The target was the DUF2845 domain-containing protein from Atopomonas hussainii.

Target sequence: MKAIPLSLTLLAGLLMASQAHAMRCGSKLVNEGDLAFEVLERCGEPKSRDIVGYTLSYDQRREFKIEEWIYGPKSGVYYILNFEGTRLHRIETRRKQ

Starting antibody Fv, numbered sequentially along each chain: VH: EVQLQQSGPELVKPGASVKMSCKASGYDISKGQLHWVKQKPGQGLEWIGYIYALIDDIKYNEKFKGKATLTSDKSSSTAYMELSSLASEDSAVYYCARSAGTLGMGYWGQGTLVTVSA VL: NIMMTQSPSSLAVSAGEKVTMSCKSSQSLLDSLSGRNYLAWYQQKPGQSPKLLIYWASNRQSGVPDRFTGSGSGTDFTLTISSVQAEDLAVYYCHQNQNGYTFGGGTKLEIK

Folding the sequences together gives this model.
Amino acid sequence: MKAIPLSLTLLAGLLMASQAHAMRCGSKLVNEGDLAFEVLERCGEPKSRDIVGYTLSYDQRREFKIEEWIYGPKSGVYYILNFEGTRLHRIETRRKQ
Amino acid sequence: EVQLQQSGPELVKPGASVKMSCKASGYDISKGQLHWVKQKPGQGLEWIGYIYALIDDIKYNEKFKGKATLTSDKSSSTAYMELSSLASEDSAVYYCARSAGTLGMGYWGQGTLVTVSA
Amino acid sequence: NIMMTQSPSSLAVSAGEKVTMSCKSSQSLLDSLSGRNYLAWYQQKPGQSPKLLIYWASNRQSGVPDRFTGSGSGTDFTLTISSVQAEDLAVYYCHQNQNGYTFGGGTKLEIK
């Protein structure tokens, strides 16, 4: 009789708690760290894009827009892409209600 | 310039409901999360929930489910919060705040005072 | 749910003194992919709305004086005011937006 390892249960729990880290557009993936032009090239225009804030570079010489792009719904899921300047820093998901 | 203007103070009786407003200017109110925050007199800040109208995403702190109802109207640039079955613990200042993404809540309304009194 | 604990609950100092206050979270606020800690500090002066002071643990919001310094990572965070001024009279709240949205209980700063 084989017991299910406790580590597999913990891994499943951890994975269920994590945020989504990739978005599929056809056969292509968009990952955190990608550039905005790459996202546009792979996925086309988002449903919405908006400037939600501004930050300064480390040396305080450049202002970066904090942008939020919405894709979807894709299989009942909206993707919220958070950009710092041109770099994708976070992908969040929301189930369509 | 982003601004949030909230409705005036409310004096209400226990058991009643109140609906307060948060009028946005300088952006499309349906884009991004608009948060609501409670502060009882002399006490700290407590997150109620948010509405992200463009994607029909509404989330509540479990404590406020059934108490608070969040809506918005893009044509009037106004978000609303309705509080039902009012009791003395609902007496507070209520703030609306626009998300600045991962930075936090970057723009705040001035607050609406709700006083529940018999 | 991520819990946020601030200490002390209040303190009083003379103008010009250095102030340090603590914020601790029950879970890490470090997002390993972005490298950001999703921890903010808010300042609320008497009779006013909260104001975003520090974001991503250590970044000052526009218009915030450089006497305000946020530091820390993971679960332990600190707000420091290097030379307190009279207008710094406020309650300071930490807040996490790594998973959900949670305020700390606040630290009330009074000026003697």

All structures were modelled, and every effect on binding was predicted from those models rather than measured.

## Mutant 1

Heavy-chain A100W + light-chain Q98L ranked worse than the starting design. In heavy-chain CDR-H3, A100 had only grazed target V52 and I66, whereas tryptophan packed against V52. In light-chain CDR-L3, leucine preserved the backbone hydrogen bond to target R90. Light-chain R36 gained a hydrogen bond to target H89, but light-chain L33 lost its packing on target E32. Neither substitution could be singled out as the cause.

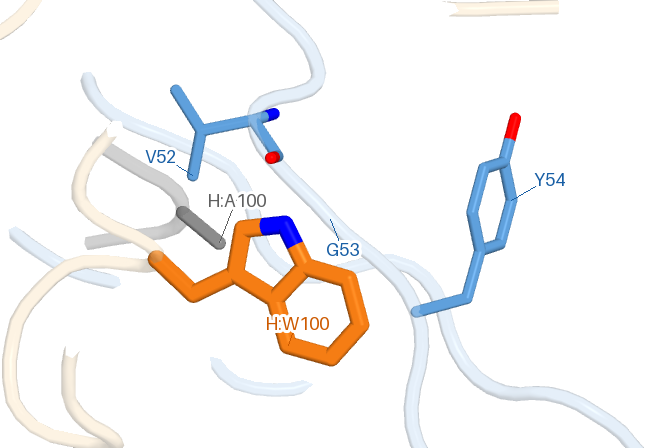
Heavy-chain A100W beside target V52, G53 and Y54, with the old side chain in gray, the new one in orange and target residues in blue. Dashes in these pictures mark polar contacts in a single prediction; the text follows the consensus of the predictions, so the two can differ.

## Mutant 2

Light-chain Y38A left predicted binding essentially unchanged, and the baseline was retained. The CDR-L1 tyrosine had rested against target R90, while alanine made no consistent contact. The backbone hydrogen bond from light-chain Q98 to target R90 also disappeared. The contacts did not explain why these losses were tolerated.

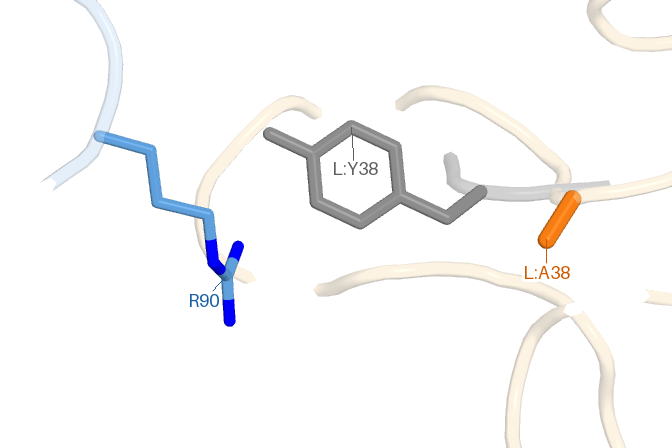
Light-chain Y38A with target R90.

## Mutant 3

Heavy-chain R98L produced a large predicted loss. This CDR-H3 arginine had formed a salt bridge with target D50, and the mutant could not be placed reliably on the target. Leucine offers neither charge nor a side-chain hydrogen-bond donor, so losing that ionic pair was the likely cause.

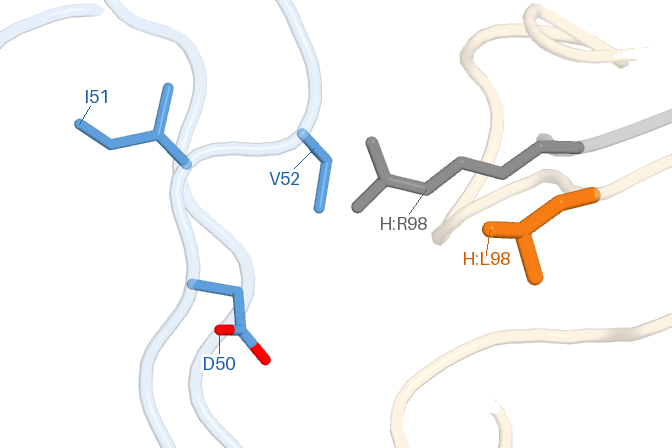
Heavy-chain R98L near target D50, I51 and V52.

## Mutant 4

With heavy-chain L103F, the modelled interface deteriorated. The CDR-H3 leucine had packed on target I66, and phenylalanine kept that contact while also reaching target Y54 and T55. Broader contact brought no benefit, possibly because the rigid ring fitted less comfortably.

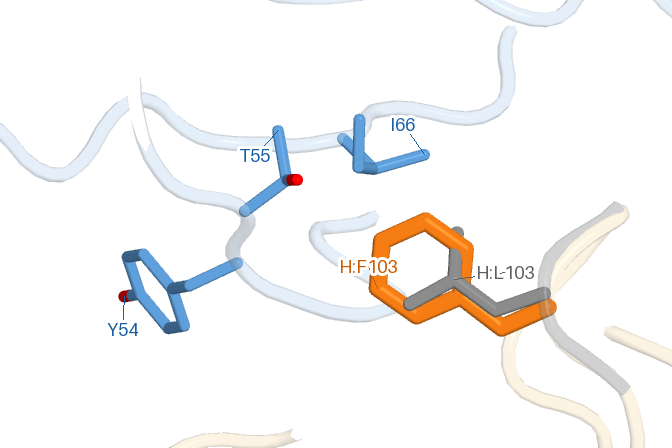
Heavy-chain L103F with target Y54, T55 and I66.

## Mutant 5

Heavy-chain L54R + A100Y ranked far worse and gave no dependable binding geometry. In CDR-H2, L54 had lain against target K47, so arginine may have introduced charge repulsion. Tyrosine also added bulk where heavy-chain A100 had lightly touched target V52 and I66. Either change could have been responsible.

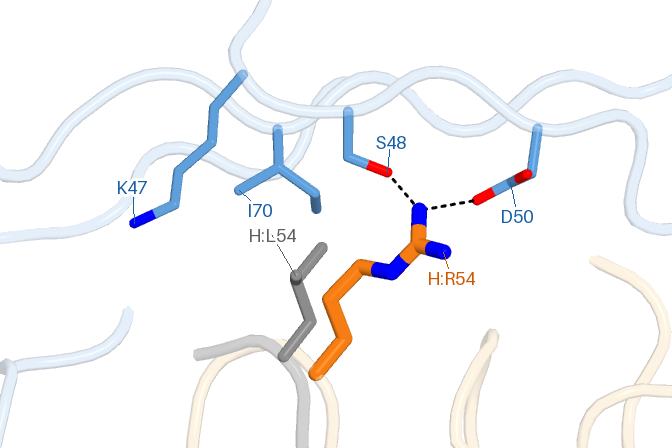
Heavy-chain L54R near target K47, S48, D50 and I70.

## Mutant 6

Heavy-chain Q33R + Y52R was predicted to impair binding. Q33, in CDR-H1, had made marginal contact with target R94. Y52, in CDR-H2, had hydrogen-bonded to target E68 and packed on E68, I70 and I80. The mutant's placement was too uncertain to assign new contacts. Added positive charge near target R94 may have been unfavorable, but the substitutions were not separated.

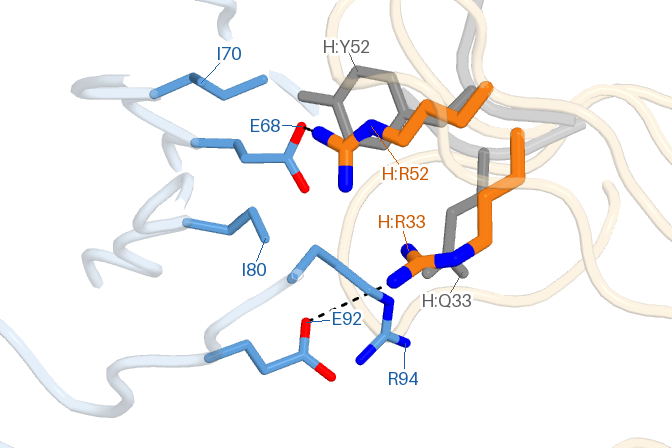
Heavy-chain Y52R and Q33R near target E68, I70, I80, E92 and R94.

## Mutant 7

Heavy-chain L103A gave a predicted loss. Alanine scarcely reached target I66, against which leucine had packed. Together with the phenylalanine result, this suggested that the site preferred a medium-sized aliphatic side chain.

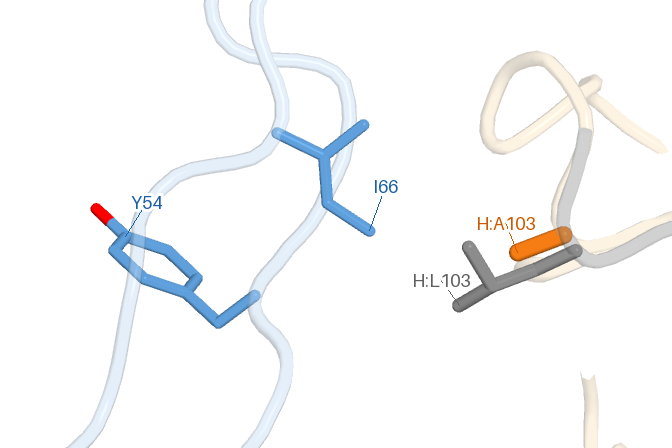
Heavy-chain L103A with target Y54 and I66.

## Mutant 8

Light-chain D31Y was predicted to improve binding greatly and became the baseline. The CDR-L1 aspartate had placed a negative charge close to target E32. Tyrosine instead hydrogen-bonded to E32 and packed against both E32 and target R90. The gain probably combined relief of repulsion with the addition of a hydrogen-bond donor and an aromatic surface.

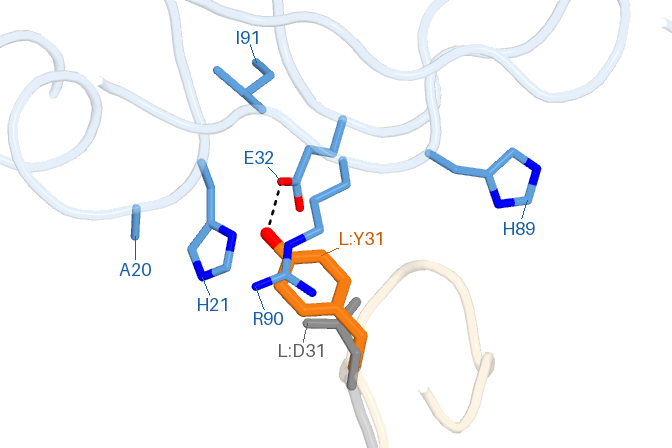
Light-chain D31Y among target A20, H21, E32, H89, R90 and I91.

## Mutant 9

Heavy-chain Y52Q + light-chain S34N ranked better, and both substitutions were carried forward. Heavy-chain Y52 had hydrogen-bonded to target E68 and packed on I70 and I80, whereas glutamine only brushed E68 and I70. In CDR-L1, the serine's packing on target H89 gave way to a hydrogen bond from asparagine to the H89 backbone.

Heavy-chain K31 and R98 also gained hydrogen bonds to the backbone of target R49 and I51, respectively, and heavy-chain I55 packed on target I70. These additions may have outweighed the lost tyrosine contacts, although neither substitution could be credited alone.

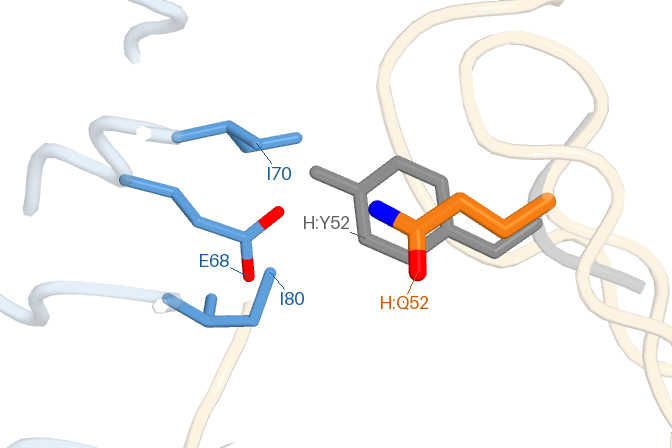
Heavy-chain Y52Q with target E68, I70 and I80.

## Mutant 10

The modelled interface deteriorated with heavy-chain G32Q. The CDR-H1 glycine had hardly contacted target D50, and glutamine formed a hydrogen bond to it. However, heavy-chain R98 lost its salt bridge to D50, and its hydrogen bond to the target backbone shifted from I51 to V52. Glutamine appeared to displace a more valuable charged partner.

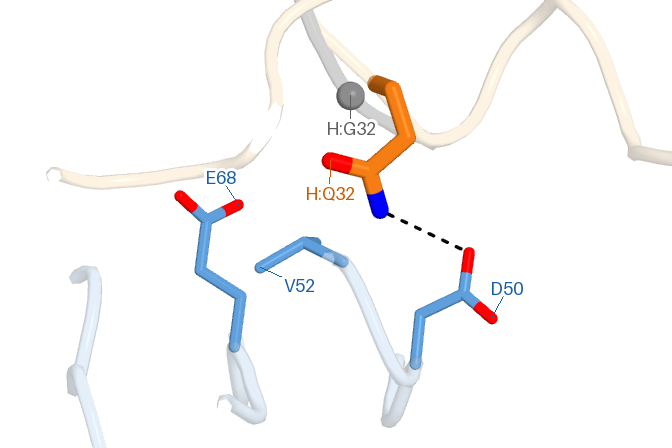
Heavy-chain G32Q near target D50, V52 and E68.

## Mutant 11

Light-chain L33S yielded a predicted gain and joined the baseline. The CDR-L1 leucine had by then retained only faint contact with target E32, whereas serine hydrogen-bonded to it. A small hydroxyl side chain probably suited the carboxylate better than a poorly packed hydrocarbon.

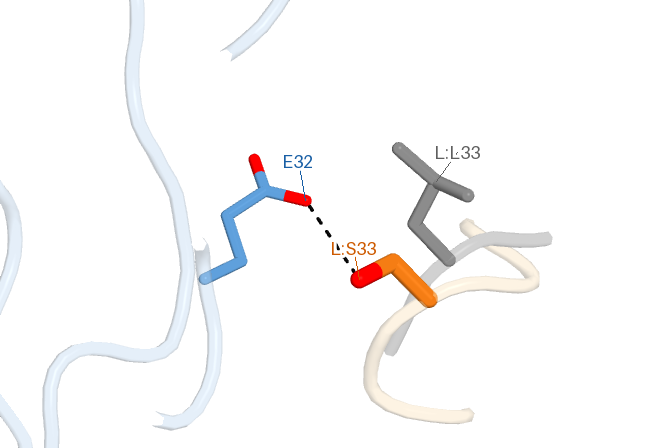
Light-chain L33S beside target E32.

## Mutant 12

Heavy-chain Y50I + I55V, both in CDR-H2, ranked worse. Isoleucine could not reproduce the hydrogen bond from Y50 to target R94. I55 had packed on target I70, Y78 and R94, while the shorter valine contacted K47 and Y78.

Heavy-chain Q33 gained hydrogen bonds to target E68 and R94, and heavy-chain Q52 packed on target I70. Against this, the salt bridge from heavy-chain R98 to target D50 was lost, as were the hydrogen bonds from heavy-chain K31 to the target R49 backbone and from light-chain Q98 to target R90. The cost seemed to be spread across the interface and could not be assigned to one substitution.

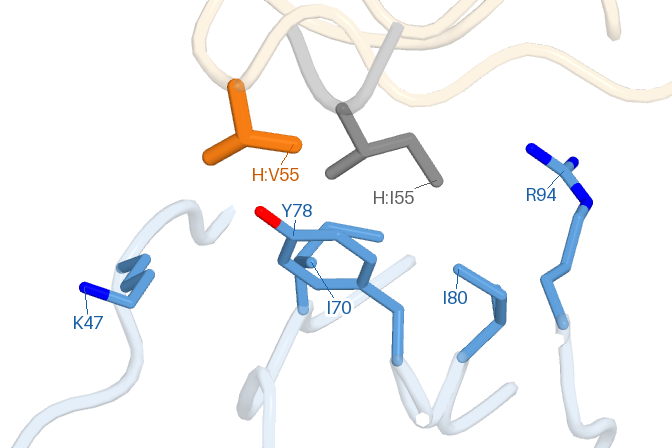
Heavy-chain I55V with target K47, I70, Y78, I80 and R94.

## Mutant 13

Light-chain Y38Q was predicted to impair binding. Glutamine made little contact with target R90, where tyrosine had packed, and light-chain Q98 lost a hydrogen bond to the same arginine. Because alanine had been tolerated earlier, the ring may have mattered more in this baseline, or glutamine may have carried a cost of its own.

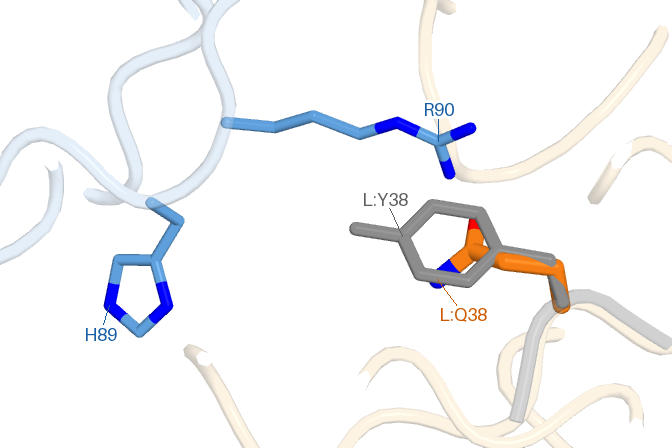
Light-chain Y38Q near target H89 and R90.

## Mutant 14

With heavy-chain Q52R + light-chain Y55G, the modelled interface improved, and both entered the baseline. Heavy-chain Q52 had by then formed a hydrogen bond to target E68. Arginine replaced it with a salt bridge and packed along target I70 and I80. The light-chain framework tyrosine had hydrogen-bonded to and packed on target T55, contacts that glycine could not keep.

Heavy-chain L103 now packed on target T55 and heavy-chain R98 on target V52, while heavy-chain I55 exchanged target I70 and R94 for K47. The salt bridge was a plausible contributor, but it was not isolated, and the same arginine had accompanied a predicted loss when paired with heavy-chain Q33R.

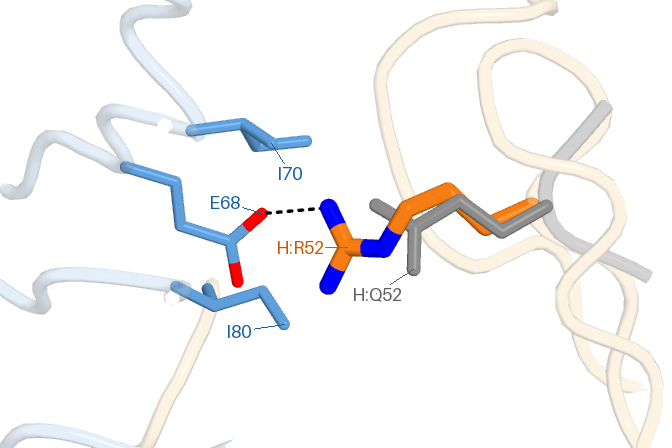
Heavy-chain Q52R with target E68, I70 and I80.

## Mutant 15

Light-chain Y38H led to a predicted loss. Histidine preserved the packing on target R90 and added a hydrogen bond to it. Elsewhere, heavy-chain R52 left target I70 and approached the like-charged target R94, heavy-chain T102 lost its packing on target N82, and heavy-chain I55 moved from target K47 to I70 and I80. These distant shifts may have offset the local hydrogen bond.

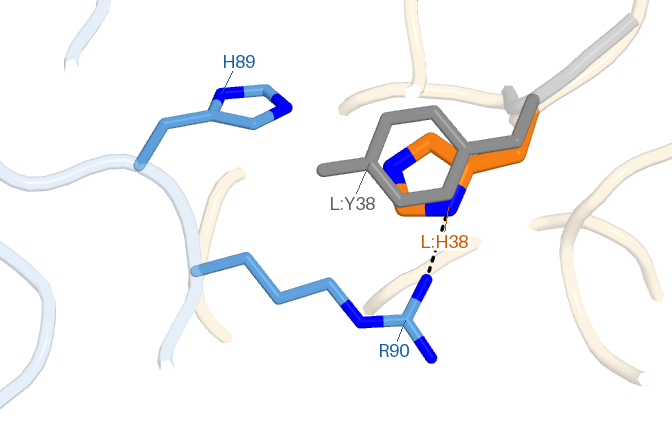
Light-chain Y38H beside target H89 and R90.

## Final design and target preferences

The best design was mutant 14, which carried heavy-chain Y52R and light-chain D31Y + L33S + S34N + Y55G relative to the start. It ranked far better than the starting design, and its interface was modelled with confidence.

Final sequence: VH: EVQLQQSGPELVKPGASVKMSCKASGYDISKGQLHWVKQKPGQGLEWIGYIRALIDDIKYNEKFKGKATLTSDKSSSTAYMELSSLASEDSAVYYCARSAGTLGMGYWGQGTLVTVSA VL: NIMMTQSPSSLAVSAGEKVTMSCKSSQSLLYSSNGRNYLAWYQQKPGQSPKLLIGWASNRQSGVPDRFTGSGSGTDFTLTISSVQAEDLAVYYCHQNQNGYTFGGGTKLEIK

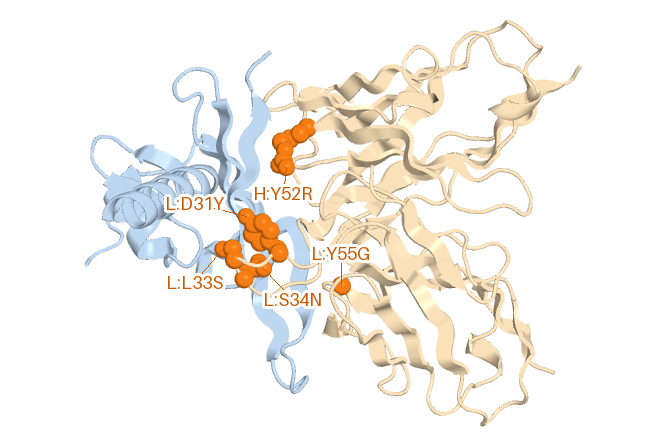
The whole final complex, with the target in pale blue, the binder in pale orange and side chains differing from the start as orange spheres.

The predictions favored neutral hydrogen-bond donors facing target E32: an aromatic at light-chain 31, which also packed on target H21 and R90, and a small hydroxyl at light-chain 33. They also favored arginine at heavy-chain 98 to pair with target D50, and leucine at heavy-chain 103 near target T55 and I66. At light-chain 38, no replacement improved on tyrosine against target R90.

Arginine at heavy-chain 52, facing target E68, and asparagine at light-chain 34, facing target H89, were supported only in combinations, as was glycine at light-chain 55. The final model also paired heavy-chain Y50 and D57 with target R94 and light-chain R36 with target E84, while light-chain W56 covered target T55, F64, I66 and E84. These residues were never changed singly.

The predictions argued against a negative charge beside target E32, against enlarging or truncating heavy-chain L103 and, less conclusively, against added positive charge near target K47 or R94. New hydrogen bonds were best avoided when they came at the expense of the salt bridge to target D50.